A lone phenylalanine is the only aromatic residue in this site on a bacterial ABM domain-containing protein, a surface formed by helices, strand residues and a short loop. The binder is a nanobody.

Target sequence: MIKVIARSVIKENHLTDALSLYKLLVAETVKEQGCISYELFQELDDPNNLTLVEEWDDMDALKRHTQTSHFVTLVEKLAAYEKELPVLIYKKLF

Starting nanobody: EVQLVESGGGVVQPGGSLRLSCAASGFTYPYYFMYWYRQAAGIERELIASITRDGDTDYVKSVKGRFTISRDNSENTMYLQMNSLRAEDTGLYYCAKSNLLLTEDILRSGKLVDYWGQGTLVTVSS

Modelled complex:
Amino acid sequence: MIKVIARSVIKENHLTDALSLYKLLVAETVKEQGCISYELFQELDDPNNLTLVEEWDDMDALKRHTQTSHFVTLVEKLAAYEKELPVLIYKKLF
Amino acid sequence: EVQLVESGGGVVQPGGSLRLSCAASGFTYPYYFMYWYRQAAGIERELIASITRDGDTDYVKSVKGRFTISRDNSENTMYLQMNSLRAEDTGLYYCAKSNLLLTEDILRSGKLVDYWGQGTLVTVSS
């Protein structure tokens, strides 16, 4: 099991559009084989700071996810609304 | 089908220059992260340069100041301009792409690189 943290900062006045795309992305991603969880969080004091908190069976499941049509299509559309940060990936110790 | 095809490798003398090309097809090029790796004989592939979809670049110390990565989104092509070539630059050069913005540690392993080219050979010898 791997844990993935993907952060992004939504550009001014684009939050509603970005959230609509994220809703579709989450809905399709949770159907994928090897997806344990896939949830979007909003920072309490900074509504434009969004974080995907993900769990996958393994790196192969994550790699397949990044090649799905819903990922490729929706992330391409999201690029207009956000600035991404590098993805952080963890193994569970306990 | 995603394809990455490298070209521009060859034989060059020390101090010389080469420009490598990576022609990309089967995806929307400007929205992905692209890399150059190289592999000398008997050694694992090493990351040498990266370029983000916004055009931000990064280089390993051994090539910084000598190599320049760039991209032409209208031609779906990435380039590596290699100047001041040295014998230790000899190797097979691969282009690669990822669909995630990756940290250097993850890129070093290559595990989340989504696609690799076949490689183009660069030989630096007198």

All structures and binding effects here are computed, and none is measured. Numbering runs sequentially along each chain and follows no antibody scheme.

At the start, CDR3 supplies most of the interface, with its L100 against that phenylalanine, target F71. Each mutant is built from and compared with the template, the best design so far.

## Mutant 1: Y31→N

Y31 in CDR1 rests against target E76 and A79. In the prediction, Y31→N makes for an essentially unchanged binder, and the template stays. The asparagine hydrogen bonds to the backbone of target E76, which may offset the lost ring packing.

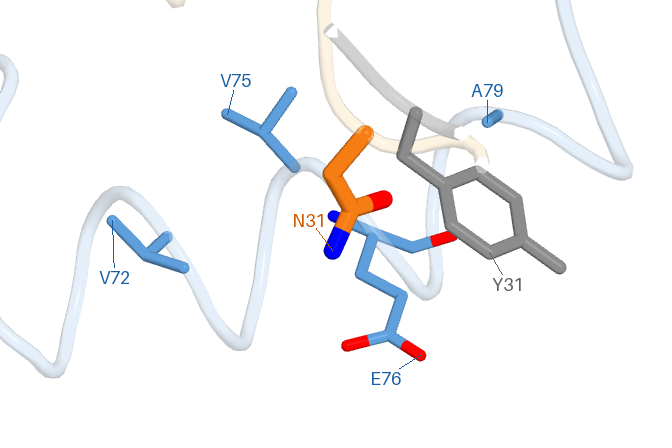
Y31→N near target V72, V75, E76 and A79, with the old side chain gray, the new one orange and target residues blue. These views use one predicted model apiece and draw its polar contacts as dashes; the discussion ignores those that don't recur across predictions.

## Mutant 2: T28→R

T28 in CDR1 only grazes target E76. T28→R is predicted to be neutral for binding and is not kept. The arginine finds no lasting partner, probably because it sits at the rim, although binder L101 gains contact with target E84.

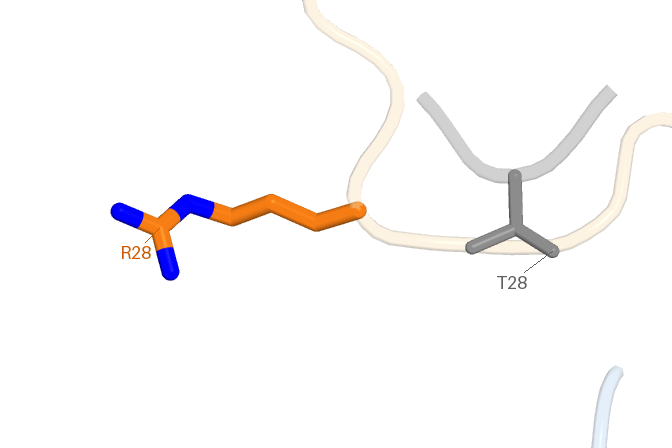
T28→R, with the old binder laid onto the new pose and no target residue close enough to draw.

## Mutant 3: T28→H + R53→L

T28 is peripheral, while R53 in CDR2 lies against target A79 and E84 and forms a salt bridge with the latter. Predicted binding after T28→H + R53→L is far worse than the template's, and both are dropped. The nanobody cannot be placed reliably. Losing the salt bridge is a plausible cause, but the pair does not isolate it.

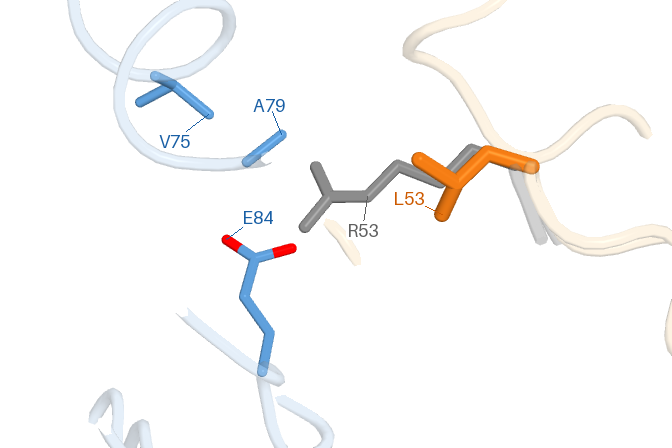
R53→L laid onto the earlier pose, beside target V75, A79 and E84.

## Mutant 4: D114→N

D114 in CDR3 hydrogen bonds to target T66 and Q67. The D114→N mutant's predicted affinity increases, and it becomes the template. Asparagine retains only the bond to T66 in this model, so the contacts do not explain the gain. A neutral amide may cost less than a carboxylate to draw out of water beside these uncharged partners.

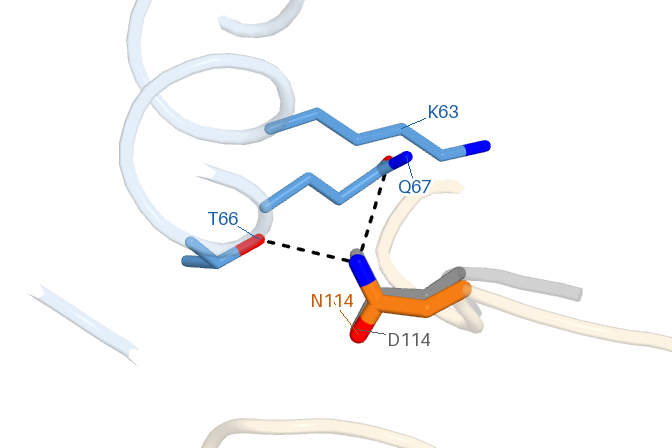
D114→N beside target K63, T66 and Q67.

## Mutant 5: Y31→K + V113→E

Y31 leans on target A79, and V113 in CDR3 makes a backbone hydrogen bond to target K63. Y31→K + V113→E makes for a far worse predicted binder and is discarded. No dependable pose emerges. Both substitutions put charge in place of largely nonpolar surface, and either could be responsible.

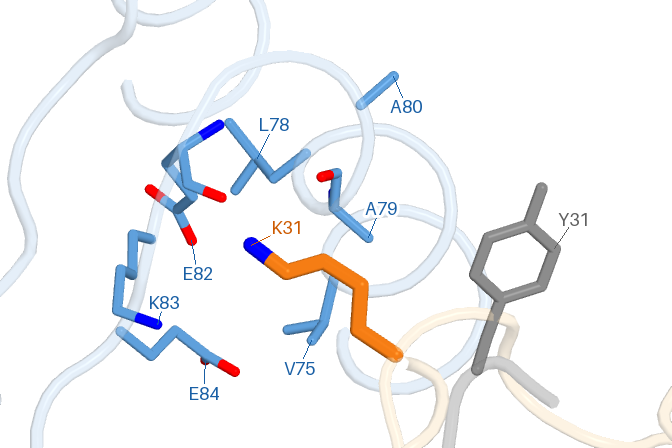
Y31→K laid onto the earlier pose, among target residues including V75, A79, E82 and E84.

## Mutant 6: R53→I + N114→R

In this template R53 just brushes target A79, and N114 hydrogen bonds to target T66. R53→I + N114→R is predicted to be highly detrimental to binding, so the template stands. The pose is uncertain. Arginine may be too long for position 114, or CDR2 may miss its positive charge.

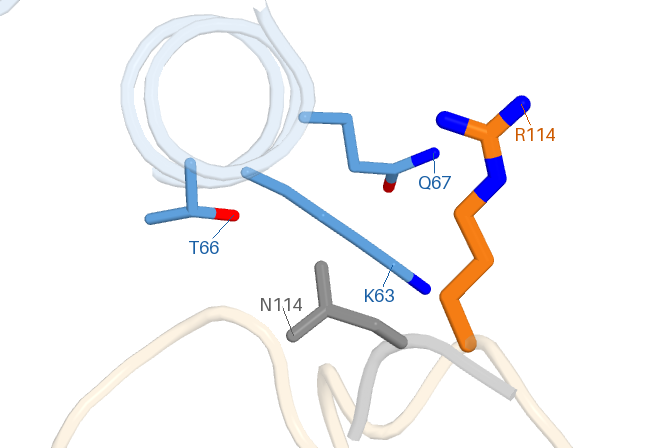
N114→R laid onto the earlier pose, beside target K63, T66 and Q67.

## Mutant 7: L112→H

L112 in CDR3 nestles against M59, L62 and K63 on a target helix. Computed binding after L112→H is far worse than the template's, and leucine stays. There is no trustworthy pose to inspect, but a polar ring probably suits this patch poorly, since methionine, leucine and the lysine stem offer a greasy surface.

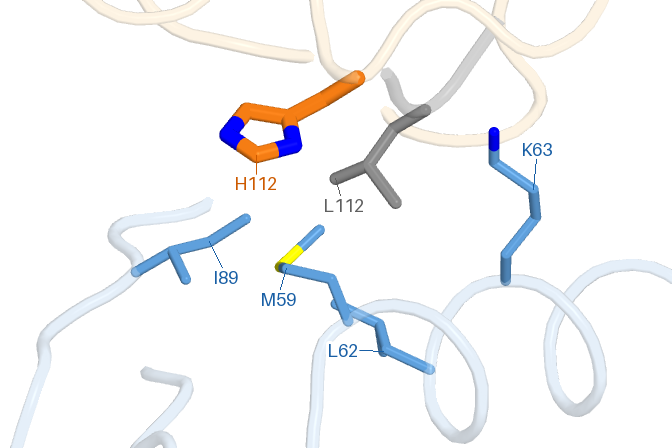
L112→H with target M59, L62, K63 and I89.

## Mutant 8: R53→E

Binder R53 has only marginal contact with target A79. The R53→E mutant's predicted affinity falls sharply, and it is set aside. Its placement is unresolved. Losing so light a contact hardly accounts for the drop, which suggests that the new negative charge is repelled by nearby target E82 and E84.

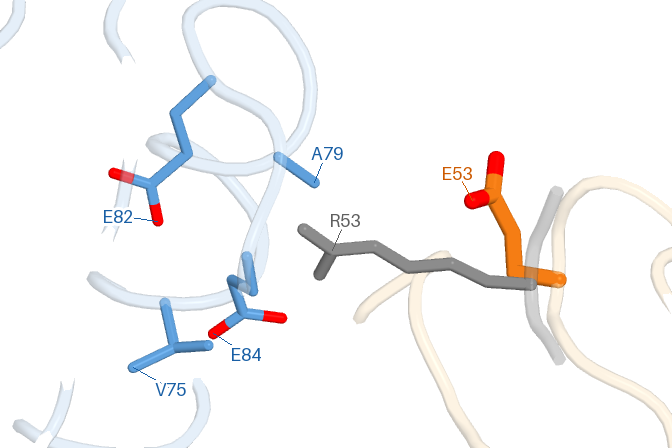
R53→E laid onto the earlier pose, near target V75, A79, E82 and E84.

## Mutant 9: L101→N

L101 in CDR3 lies along target E84, L85 and P86 and pairs backbone to backbone with target V87. L101→N makes for a better predicted binder and is carried forward.

Asparagine keeps the L85, P86 and V87 contacts and adds a hydrogen bond to the E84 backbone. Elsewhere, binder K111 gains a backbone hydrogen bond to target K63, while binder D54 loses its salt bridge to target K83. An amide plausibly suits the exposed target backbone here, though the gain may not rest on that bond alone.

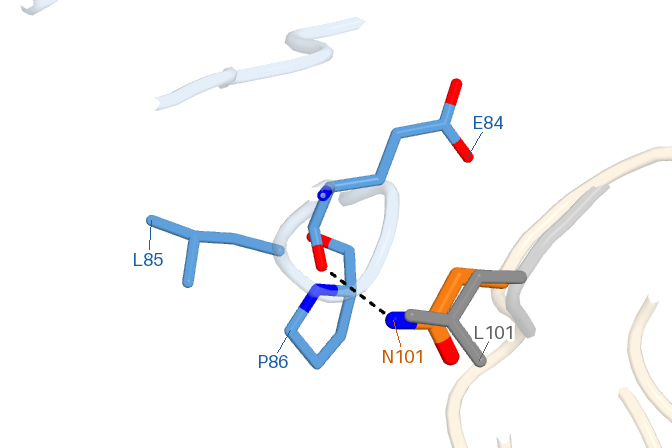
L101→N beside target E84, L85 and P86.

## Mutant 10: N99→S

N99 in CDR3 hydrogen bonds to the backbone of target T66. N99→S is predicted to be strongly detrimental to binding and is not adopted. Serine touches target F71 instead, and binder N114 loses the bond to target Q67 that it makes in the current template. Serine is probably too short to reach the backbone and steady the loop.

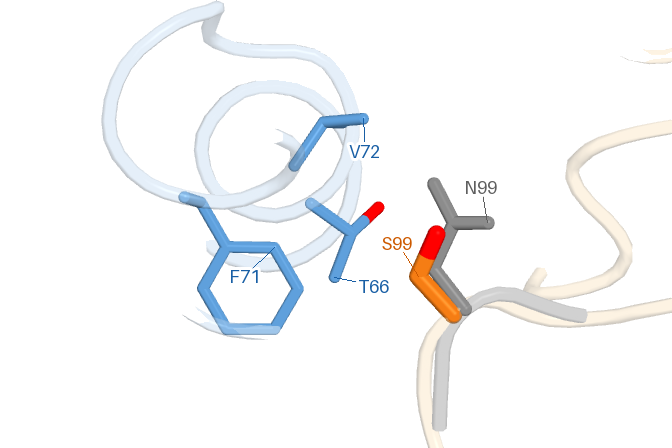
N99→S near target T66, F71 and V72.

## Mutant 11: L112→P

Binder L112 covers target M59, L62 and K63. Modelled binding after L112→P is far worse than that of the template, which is retained. Proline reaches only M59, the pose shifts, and binder N114 loses its bond to target Q67. The small ring likely underfills the patch and may also distort the loop.

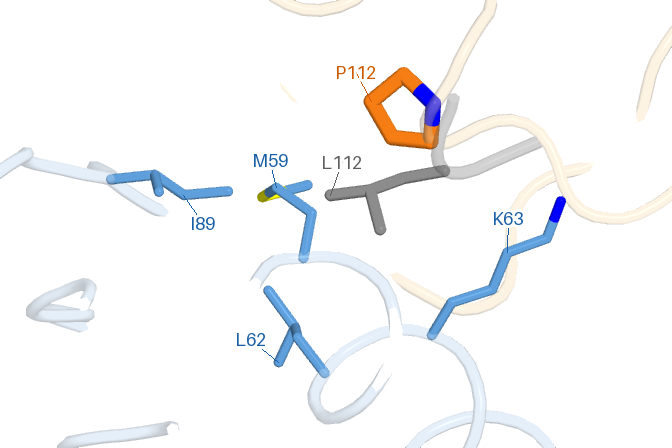
L112→P with target M59, L62, K63 and I89.

## Mutant 12: T103→H + L112→H

T103 in CDR3 skims target P86, V87 and L88, while L112 sits on target M59, L62 and K63. Predicted affinity decreases steeply with T103→H + L112→H, and neither is kept.

H103 meets target P86 and L88 and pairs with the V87 backbone, but H112 holds only M59. The pose moves, costing binder N99 its bond to target T66 and binder N101 its contacts with target E84 and L85. Since L112→H alone is very damaging in an earlier template, it is the likelier cause.

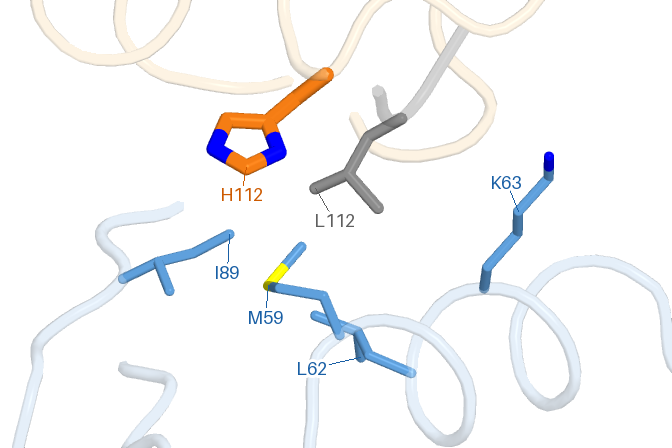
L112→H in the double mutant, with target M59, L62, K63 and I89.

## Mutant 13: N101→M

Binder N101 bonds to the backbones of target E84 and V87 and contacts L85 and P86. N101→M makes for a binder predicted to be about the same, so asparagine remains. Methionine preserves all of these but the E84 bond, and binder K111 loses its bond to target K63. Neither bond therefore seems essential, perhaps because flexible methionine compensates by fitting the surface better than branched leucine does.

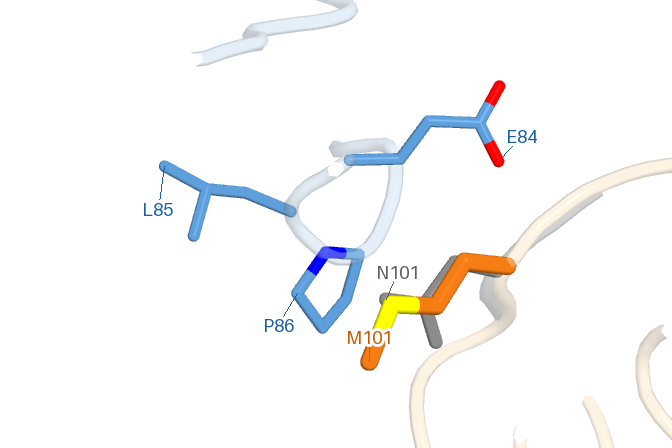
N101→M beside target E84, L85 and P86.

## Mutant 14: F33→G + K111→D

F33 in CDR1 presses on target E84, and K111 in CDR3 bonds through its backbone to target K63. F33→G + K111→D is predicted to be beneficial for binding, and the pair enters the template.

Glycine makes no stable contact, and aspartate keeps the backbone bond. Binder T28 gains a backbone hydrogen bond to target E76, while R53 gives up the packing on target A79 and salt bridge with E84 that it has in the preceding template. Removing the ring may let CDR1 settle, and aspartate may complement target K63, but neither substitution can be credited alone.

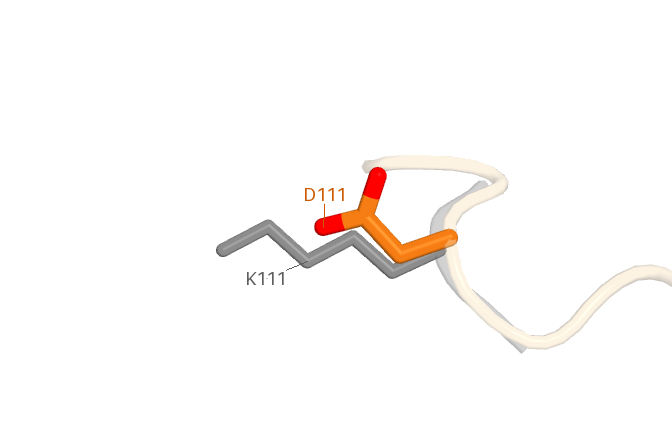
K111→D, with no target residue near enough to be drawn.

## Mutant 15: R53→W

Binder R53 now sits at the edge of contact with target A79 and E82. Predicted binding after R53→W is worse than the template's, and arginine stays. Tryptophan finds no steady hold on the target. A positive charge near this acidic stretch may help even without a salt bridge.

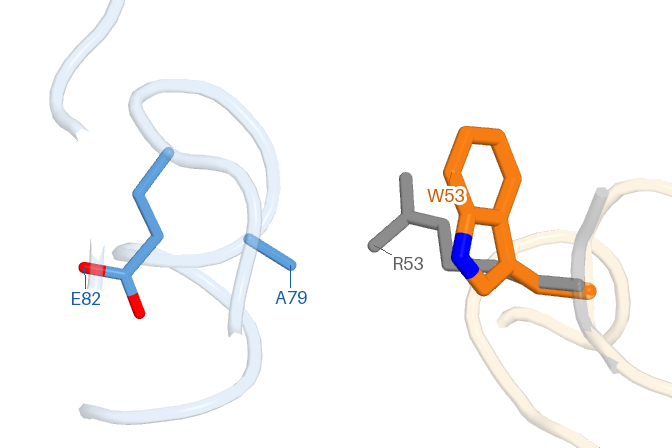
R53→W near target A79 and E82.

## Mutant 16: Y32→R + V113→E

Y32 in CDR1 lightly touches target E76, and V113 makes its backbone bond to target K63. The expected affinity of Y32→R + V113→E decreases greatly, leaving the template unchanged.

R32 contacts target V75 and forms a salt bridge with E84, and binder N99 gains contact with target F71. However, E113 scarcely reaches K63, binder Y31 leaves target A79, and N114 loses its bond to target Q67. V113→E appears in two heavily penalized pairs, which makes it suspect, but it is never tested alone.

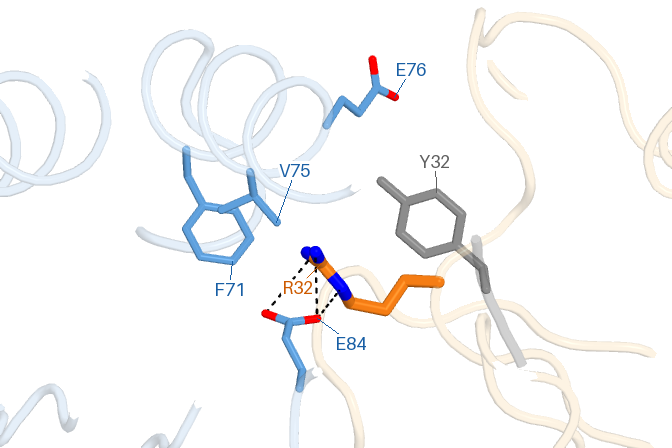
Y32→R among target F71, V75, E76 and E84.

## The resulting design

The best design carries F33→G + L101→N + K111→D + D114→N. It is predicted to bind far better than the start, with a confidently modelled interface.

Final nanobody: EVQLVESGGGVVQPGGSLRLSCAASGFTYPYYGMYWYRQAAGIERELIASITRDGDTDYVKSVKGRFTISRDNSENTMYLQMNSLRAEDTGLYYCAKSNLNLTEDILRSGDLVNYWGQGTLVTVSS

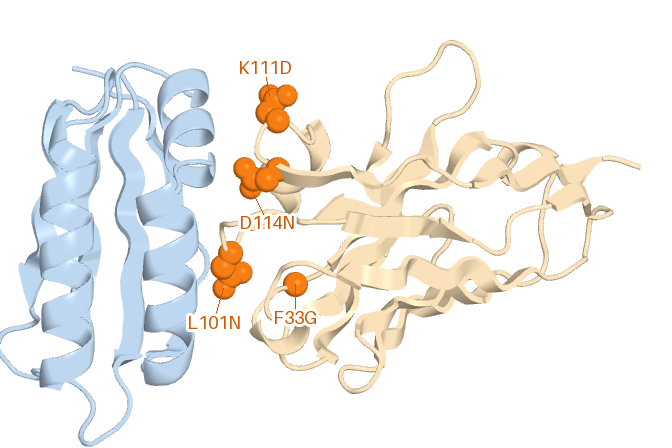
The final complex, with the target pale blue, the binder pale orange and side chains that differ from the start as orange spheres.

The predictions favor an interface carried by CDR3. Position 112 prefers leucine on target M59, L62 and K63, flanked by backbone bonds from binder 111 and 113 to K63. Asparagine is favored at 99, for the target T66 backbone, and at 114, for target T66 and Q67. Position 101 accepts asparagine or methionine while pairing with the target V87 backbone. Binder L100, on target T66, F71 and V87, and I106, on target I89, add nonpolar packing, though neither is varied.

At the rim, binder T28 and Y31 meet target E76, and each tolerates the one substitution tried there alone. Arginine remains the best tested choice at 53, facing the target's acidic residues. G33 and D111 are supported only as a pair.

The predictions argue against histidine or proline at binder 112, serine at 99, and glutamate or tryptophan at 53. They also cast doubt on glutamate at 113 and arginine at 114, although that evidence comes only from double mutants.